A binder at this site has to cover exposed nonpolar groups, including a tryptophan and several prolines, while accommodating the charged and polar side chains around them. The surface is formed by helices and loops of a winged helix-turn-helix domain-containing protein from Streptomyces.

The target sequence is: MAETPQKAFRPQILVALYQLGGAASKQATIRRIAELYGAKLSEEDWRPCMTRPEPRWQNLVAWERNDLVRDGLLERGSPRDTWTLTEAGEAEARRT

The starting binder is a 112-residue nanobody: EVQLVESGGGLVQAGGSLRLSCVASGIDLDDFLVAWYRQPPGNERDWVATIFGPHKVYADSVKGRFTVSRDNAKNTLYLQMNSLEPEDTATYYCWDDDYDIWGQGTLVTVSS

Predicted structure:
């Protein structure tokens, strides 16, 4: 089974945050992604990397979040890991 | 105090069945993504199955033979293992994503 590429998580993050009201903790966002998309992810997405127990897809989501911030779709987070859609991010989530 | 305790492991013949239990205390399992992992002797821990909300996902190697379930009234996660093969020999662990905690593990040995 092919694993999901990192960029494929971009619309999932945007939709999850939109449904959560535009801002949520990292943990809440990851749970929403699991609720919406988790059953369709591959075995390689669910298999952990290295010695850490969390699924590989959760790590890819965290990495893609950094790209979303760089691209202006999410605001830079606080130390408490809050993920917040920008106006551009909200517009992109609505199109998705 | 937050704990996960696995039980139900043992020695079984190939083709046999076992049911593992993972009892949680200090947390409520119905709010979490929880999973079973296994560590074969001399190998790294590998993923077996995850339950989250109403959904269940399985590694291909166990699909159709293993079933994960939970009983929220008992705060317990189960793994029903059927048609066991020697390659299923491992220490089985449950894991809670939110708290990032493991149980102590329960050993399953499948003889041919």
């Amino acid at each position: 089974m092919a694993e999901t590429p990192q960029k494929a998580f971009r619309p999932q993050i945007l939709v999850a945050l939109y449904q959560l009201g535009g801002a949520a903790s990292k943990q809440a966002t990851i749970r929403r992604i699991a609720e919406l998309y988790g059953a369709k992810l591959s075995e390689e997405d669910w298999r952990p990397c290295m010695t850490r127990p969390e699924p590989r897809w959760q790590n890819l989501v965290a990495w893609e979040r950094n790209d979303l911030v760089r691209d202006g779709l999410l605001e830079r987070g606080s130390p408490r890991d809050t993920w917040t859609l920008t106006e551009a991010g909200e517009a992109e989530a609505r199109r998705t | 105090e937050v704990q996960l305790v696995e039980s139900g492991g043992g020695l079984v013949q190939a083709g046999g069945s076992l049911r593992l239990s993972c009892v949680a205390s200090g947390i409520d399992l119905d709010d979490f993504l929880v999973a079973w992992y296994r560590q074969p002797p001399g190998n790294e821990r590998d993923w077996v199955a995850t339950i989250f909300g109403p959904h269940k996902v399985y590694a291909d190697s166990v699909k159709g033979r293993f079933t994960v379930s939970r009983d929220n009234a008992k705060n317990t996660l189960y793994l029903q293992m059927n048609s066991l093969e020697p390659e299923d020999t491992a220490t089985y662990y449950c894991w809670d994503d939110d708290y990032d905690i493991w149980g102590q593990g329960t050993l399953v040995t499948v003889s041919s």

All structures and binding effects here are predicted by computation, not measured in a laboratory. Each trial makes one substitution in the working design, the best binder so far. Numbering is sequential along each chain and follows no antibody scheme.

## Trial 1: T50V

Is the T50V variant predicted to be a stronger or a weaker binder than the starting design? A far weaker one. Framework residue T50 rests against target W46, but with valine no reliable complex emerges. Valine is similar in size, so the lost hydroxyl may matter, though no contact shows why.

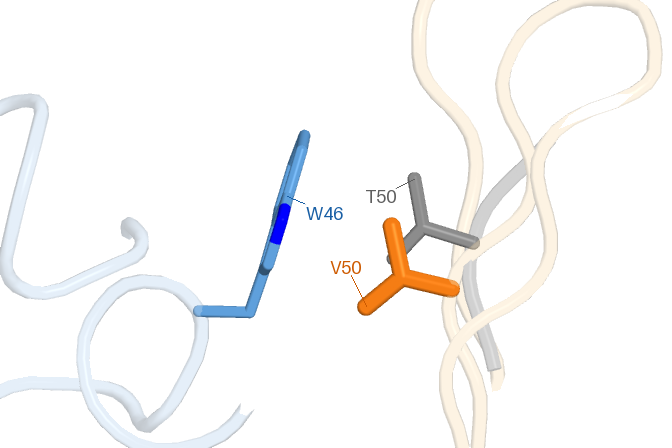
T50V beside target W46, with the old side chain gray, the new one orange and target residues blue. Throughout, dashed lines are the polar contacts of just the one model drawn; some don't hold up in repeat predictions, and the text doesn't count them.

## Trial 2: F52L

Is it true that F52L would impair recognition of the target? No, predicted recognition improves, and L52 joins the working design. In CDR2, phenylalanine touches target A34, G38 and W46; leucine keeps A34 and W46, and the binder shifts.

Binder D31 gains a salt bridge to target R31, binder F32 meets target Q27, and binder L33 moves from target W46 to P55. Binder Y37 leaves target P48, and binder D46 loses its salt bridge to target R47. The smaller nonpolar side chain may allow a better overall fit.

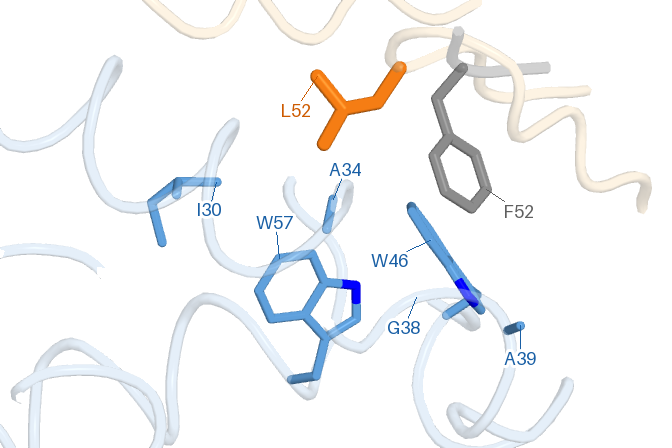
F52L among target A34, G38, W46 and W57.

## Trial 3: L33F

Does the L33F variant retain less affinity than the working design? Yes, far less is predicted. This CDR1 leucine touches target P55, and phenylalanine also reaches W46 and Q58. Nearby, the salt bridge to target R31 passes from binder D31 to D98. Despite its added contacts, the ring may disturb how the loops sit.

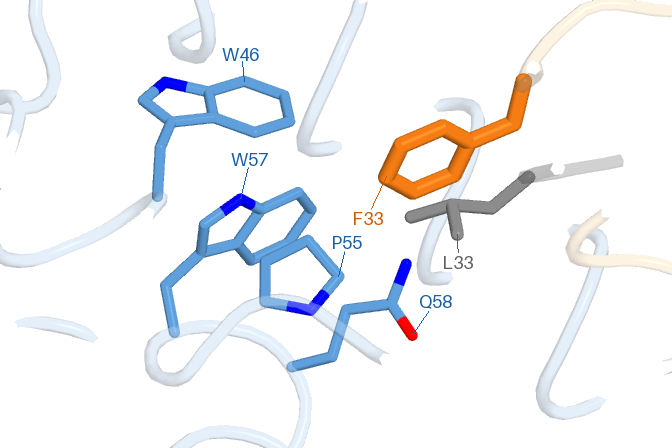
L33F near target W46, P55 and Q58.

## Trial 4: D31T

Does the D31T variant lose or gain affinity? It is predicted to lose affinity. In CDR1, aspartate forms a salt bridge with target R31, which neutral threonine only grazes. New hydrogen bonds from binder D60 and D98 apparently do not compensate, although the lost charge need not be the cause.

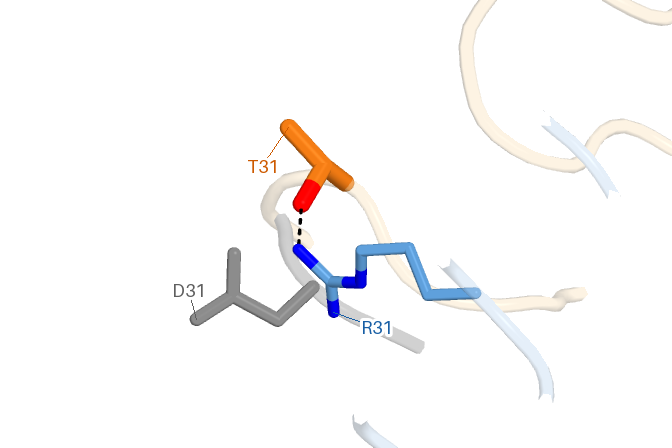
D31T beside target R31.

## Trial 5: V57G

Does the V57G variant bind more tightly than the working design? No, it is modelled to bind far less tightly. This CDR2 valine lies against target W46, which glycine hardly reaches. Removing the side chain probably sacrifices nonpolar packing and may loosen the backbone. Binder D31 and F32 also lose contacts.

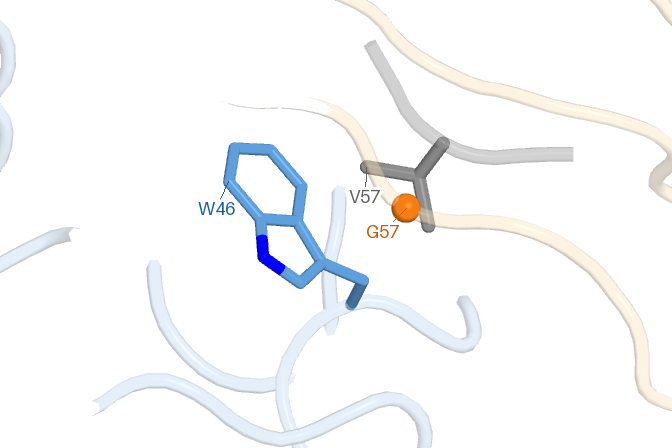
V57G beside target W46.

## Trial 6: D98Y

Where does the D98Y variant land relative to the working design? About on par in predicted binding, so D98 stays. This CDR3 aspartate only brushes target Q27, whereas tyrosine settles against it. Extra contact with that polar side chain brings no evident benefit.

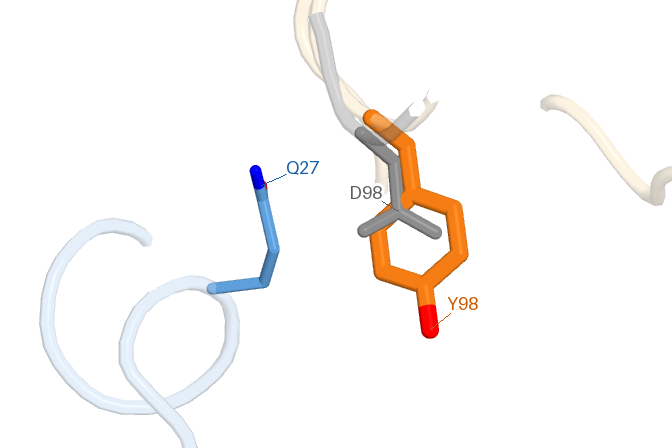
D98Y beside target Q27.

## Trial 7: F32Q

Which better describes the F32Q variant, a stronger binder or a weaker one? Neither; predicted binding is about equivalent, and F32 stays. The CDR1 ring leans on target Q27, while glutamine finds no lasting partner. Binder D31 loses its salt bridge, and binder V57 gains contact with target E43. These CDR1 contacts seem dispensable or replaceable.

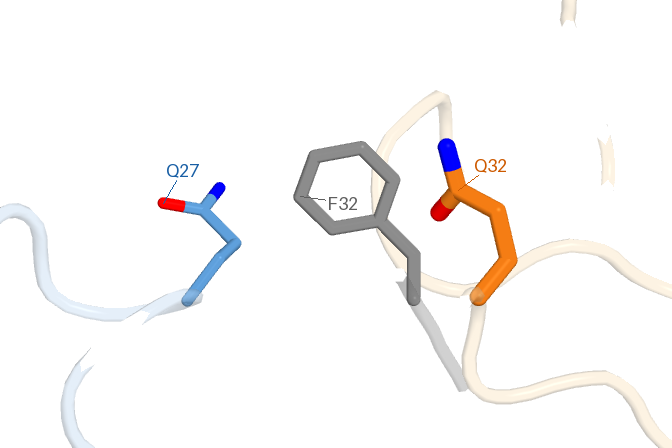
F32Q beside target Q27.

## Trial 8: D97Y

Would D97Y impair recognition of the target? Yes, predicted recognition suffers. In CDR3, D97 hydrogen-bonds to target Q27 and Q58, although it sits near the like charge of E54. Tyrosine lies against E54 but makes neither bond, and binder D100 loses its salt bridge to target R52. Packing seems a poor replacement for these polar links.

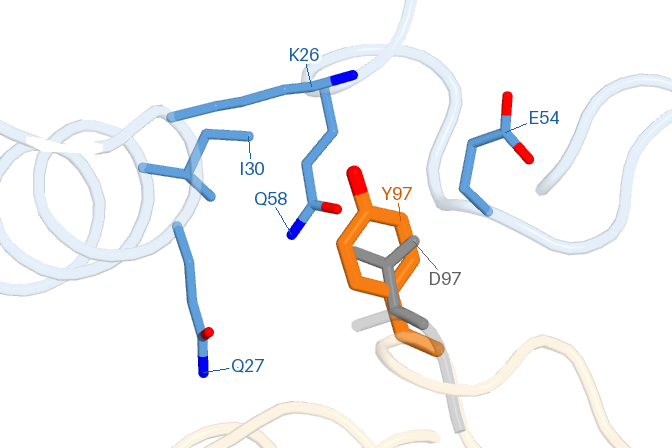
D97Y near target Q27, E54 and Q58.

## Trial 9: D97E

Does the D97E variant retain less affinity than the working design? Yes, its computed affinity is lower. Glutamate keeps the charge but only skims target Q27, E54 and Q58. Its extra methylene probably carries the carboxylate out of position for the hydrogen bonds that aspartate makes.

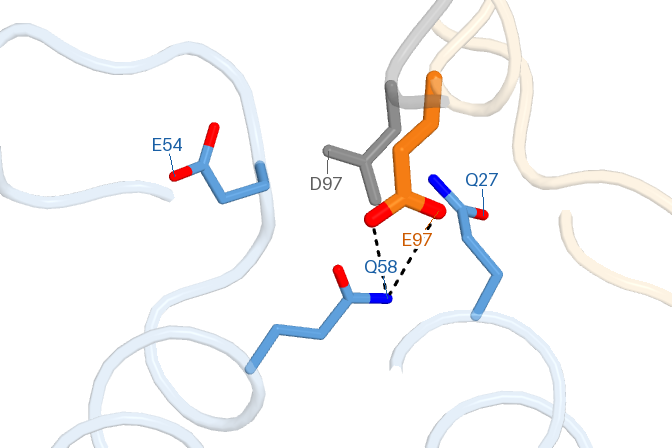
D97E near target Q27, E54 and Q58.

## Trial 10: L33S

Is affinity lost or gained with L33S? The prediction is a loss. Serine trades leucine's packing against target P55 for a hydrogen bond to Q58. Meanwhile, binder D97 loses its own bond to that glutamine, and binder D100 loses its salt bridge. The new hydrogen bond may simply displace an existing one.

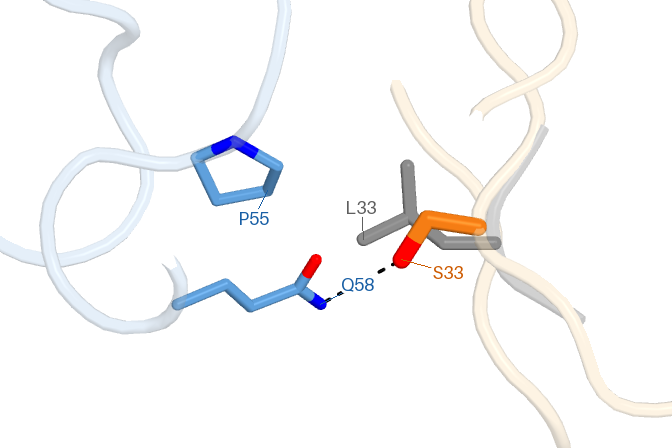
L33S near target P55 and Q58.

## Trial 11: L52Q

Does the L52Q variant bind the target more tightly? No, predicted binding is far weaker. Leucine fits against target A34 and W46, whereas glutamine makes only glancing contact with them and their neighbors. An amide probably pays to shed water here without finding good hydrogen-bond partners.

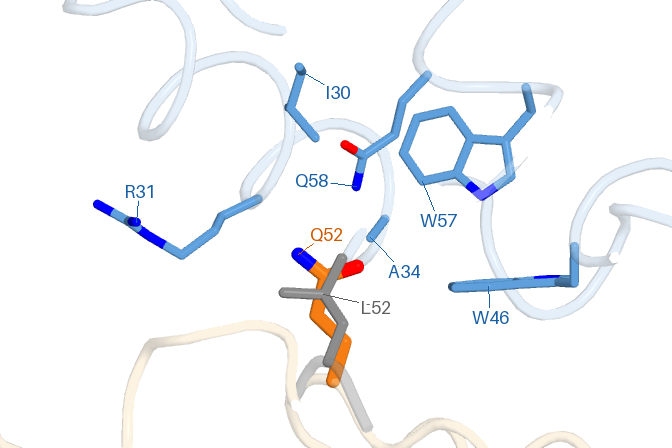
L52Q among target I30, R31, A34, W46, W57 and Q58.

## Trial 12: V57E

Where does the V57E variant stand against the working design? Below it in predicted binding. Both side chains lie against target W46, so the contacts do not explain the drop. One possibility is the cost of partly burying a charge beside the ring.

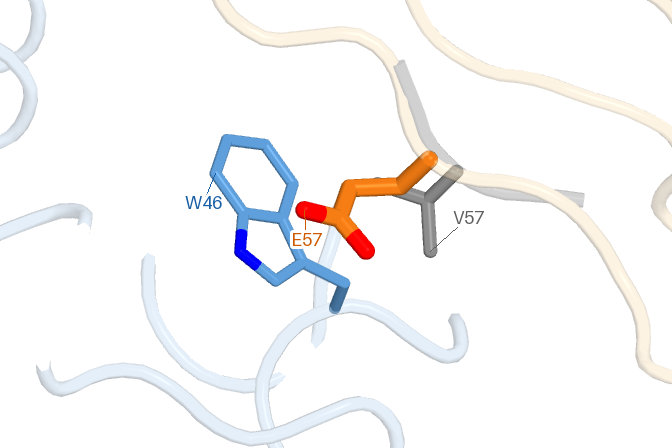
V57E beside target W46.

## Trial 13: L33Y

Is the L33Y variant a stronger or a weaker binder? A far weaker one, by prediction. Leucine's contact with target P55 gives way to a complex too uncertain to interpret. As with phenylalanine, an aromatic ring may be too bulky here.

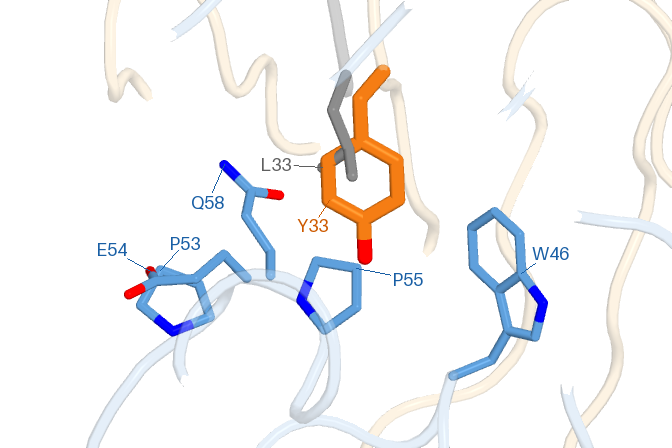
L33Y with target W46, P53, E54, P55 and Q58.

## Trial 14: L33W

Is it true that L33W would impair recognition? Yes, severely so in the prediction. Tryptophan leaves target P55 for I30, W57 and Q58, and binder F32 comes away from target Q27. With serine and all three aromatics faring worse, this position appears to suit a medium-sized aliphatic side chain.

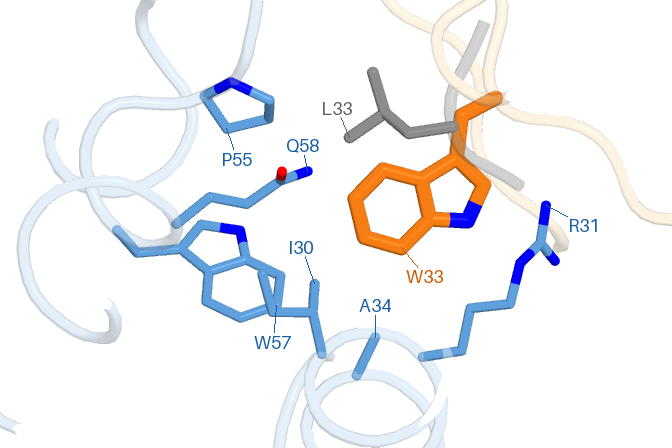
L33W among target I30, P55, W57 and Q58.

## Trial 15: W95Y

Does the W95Y variant hold less affinity than the working design? Yes, much less is expected. This CDR3 tryptophan spans target P53 and E54, but tyrosine covers only P53, and binder D31 loses its salt bridge. The broader indole probably supports this target loop better.

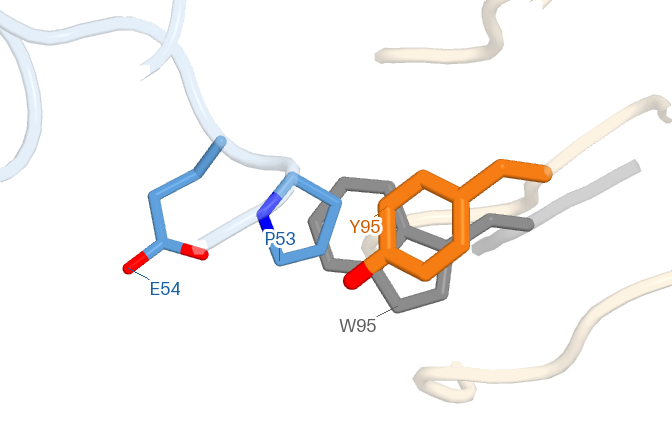
W95Y beside target P53 and E54.

## Trial 16: H55F

Does the H55F variant lose or gain affinity? It gains predicted affinity, and F55 is carried forward. In CDR2, phenylalanine keeps histidine's packing against target A34, G38 and W46 but gives up a hydrogen bond to the A34 backbone. Binder D31 adds a backbone hydrogen bond to target R31. A less polar ring seems to suit this patch enough to outweigh the lost bond.

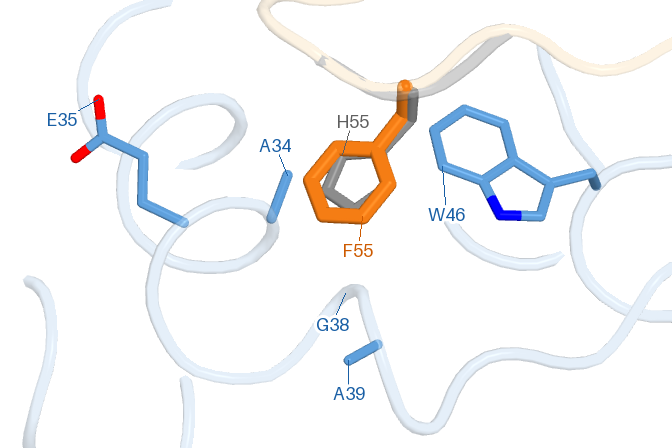
H55F near target A34, G38 and W46.

## Trial 17: D31F

Does the D31F variant bind more tightly than the working design? No, it is modelled to bind about as tightly, so D31 stays. Phenylalanine loses the salt bridge to target R31 but keeps the packing and backbone hydrogen bond, and also reaches target A28. Binder D30 adds a backbone bond to the same arginine. These gains may offset the missing charge.

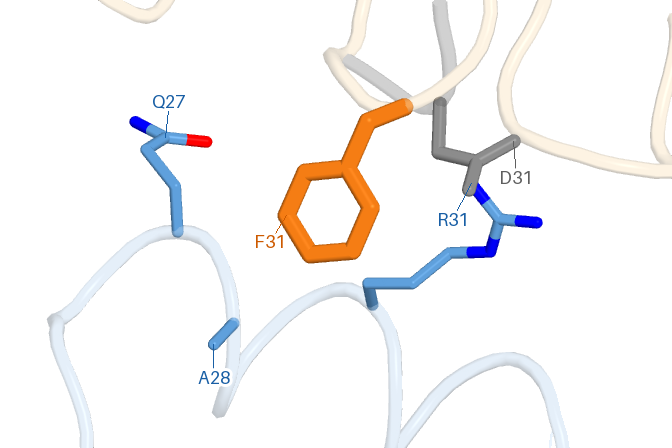
D31F near target Q27, A28 and R31.

## Trial 18: D97N

Where does the D97N variant land relative to the working design? Above it in predicted binding, and N97 is kept. Asparagine preserves the hydrogen bonds to target Q27 and Q58 and adds packing against Q27, although binder D31 loses its backbone bond. Unlike tyrosine or glutamate, it matches aspartate's reach. Shedding a negative charge in the vicinity of target E54 may also help.

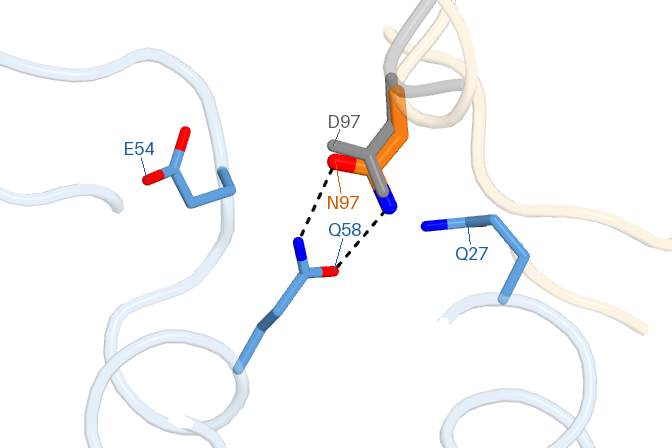
D97N near target Q27, E54 and Q58.

## Trial 19: D31T

With F55 and N97 in place, does D31T give a stronger or a weaker binder? A far weaker one is predicted. Aspartate now scarcely meets target R31, while threonine makes a backbone hydrogen bond to it. However, binder K63 loses its salt bridge to target E43, and binder N97 its hydrogen bond to target Q27, so the harm may be indirect.

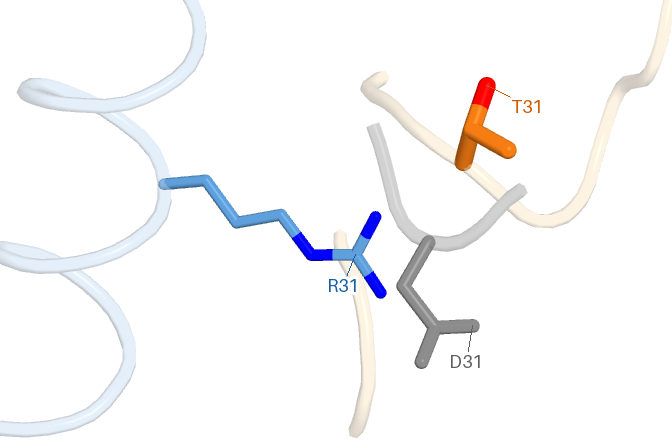
D31T beside target R31.

## What this target wants

The best design carries F52L, H55F and D97N. It is predicted to bind far better than the start, with a confidently modelled interface.

Its sequence is: EVQLVESGGGLVQAGGSLRLSCVASGIDLDDFLVAWYRQPPGNERDWVATILGPFKVYADSVKGRFTVSRDNAKNTLYLQMNSLEPEDTATYYCWDNDYDIWGQGTLVTVSS

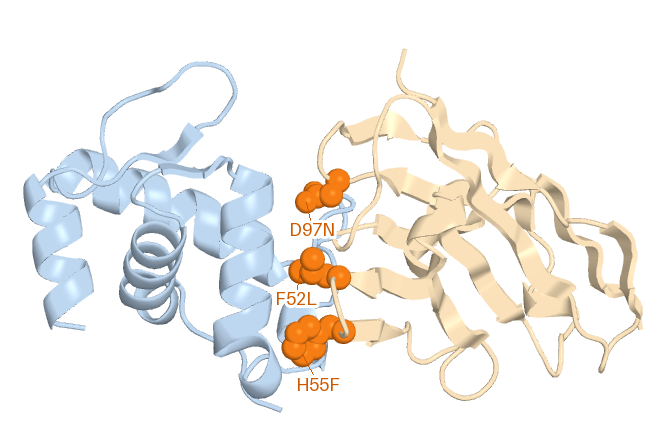
The final complex, with the target pale blue, the binder pale orange and the side chains changed by F52L, H55F and D97N as orange spheres.

The predictions favor a largely nonpolar cover for target A34 and W46, made of binder L52, F55 and V57, with threonine kept at 50. Along the target's P53 to P55 loop, they favor leucine at binder position 33 and tryptophan at 95, with framework Y37 and W102 alongside. Target Q27 and Q58 are best served by a short, neutral hydrogen-bonding side chain at binder position 97.

Binder D30, D60, K63 and D100 form modelled salt bridges with target R31, R47, E43 and R52 respectively, though no trial substitutes them. Binder positions 32 and 98 each tolerate the one substitution tried, and 31 accepts phenylalanine but not threonine.

In the binder, the predictions argue against aromatics or serine at 33, valine at 50, glutamine at 52, glycine or glutamate at 57, tyrosine at 95 and longer side chains at 97. Overall, they favor matching size and polarity to each patch over simply adding contacts.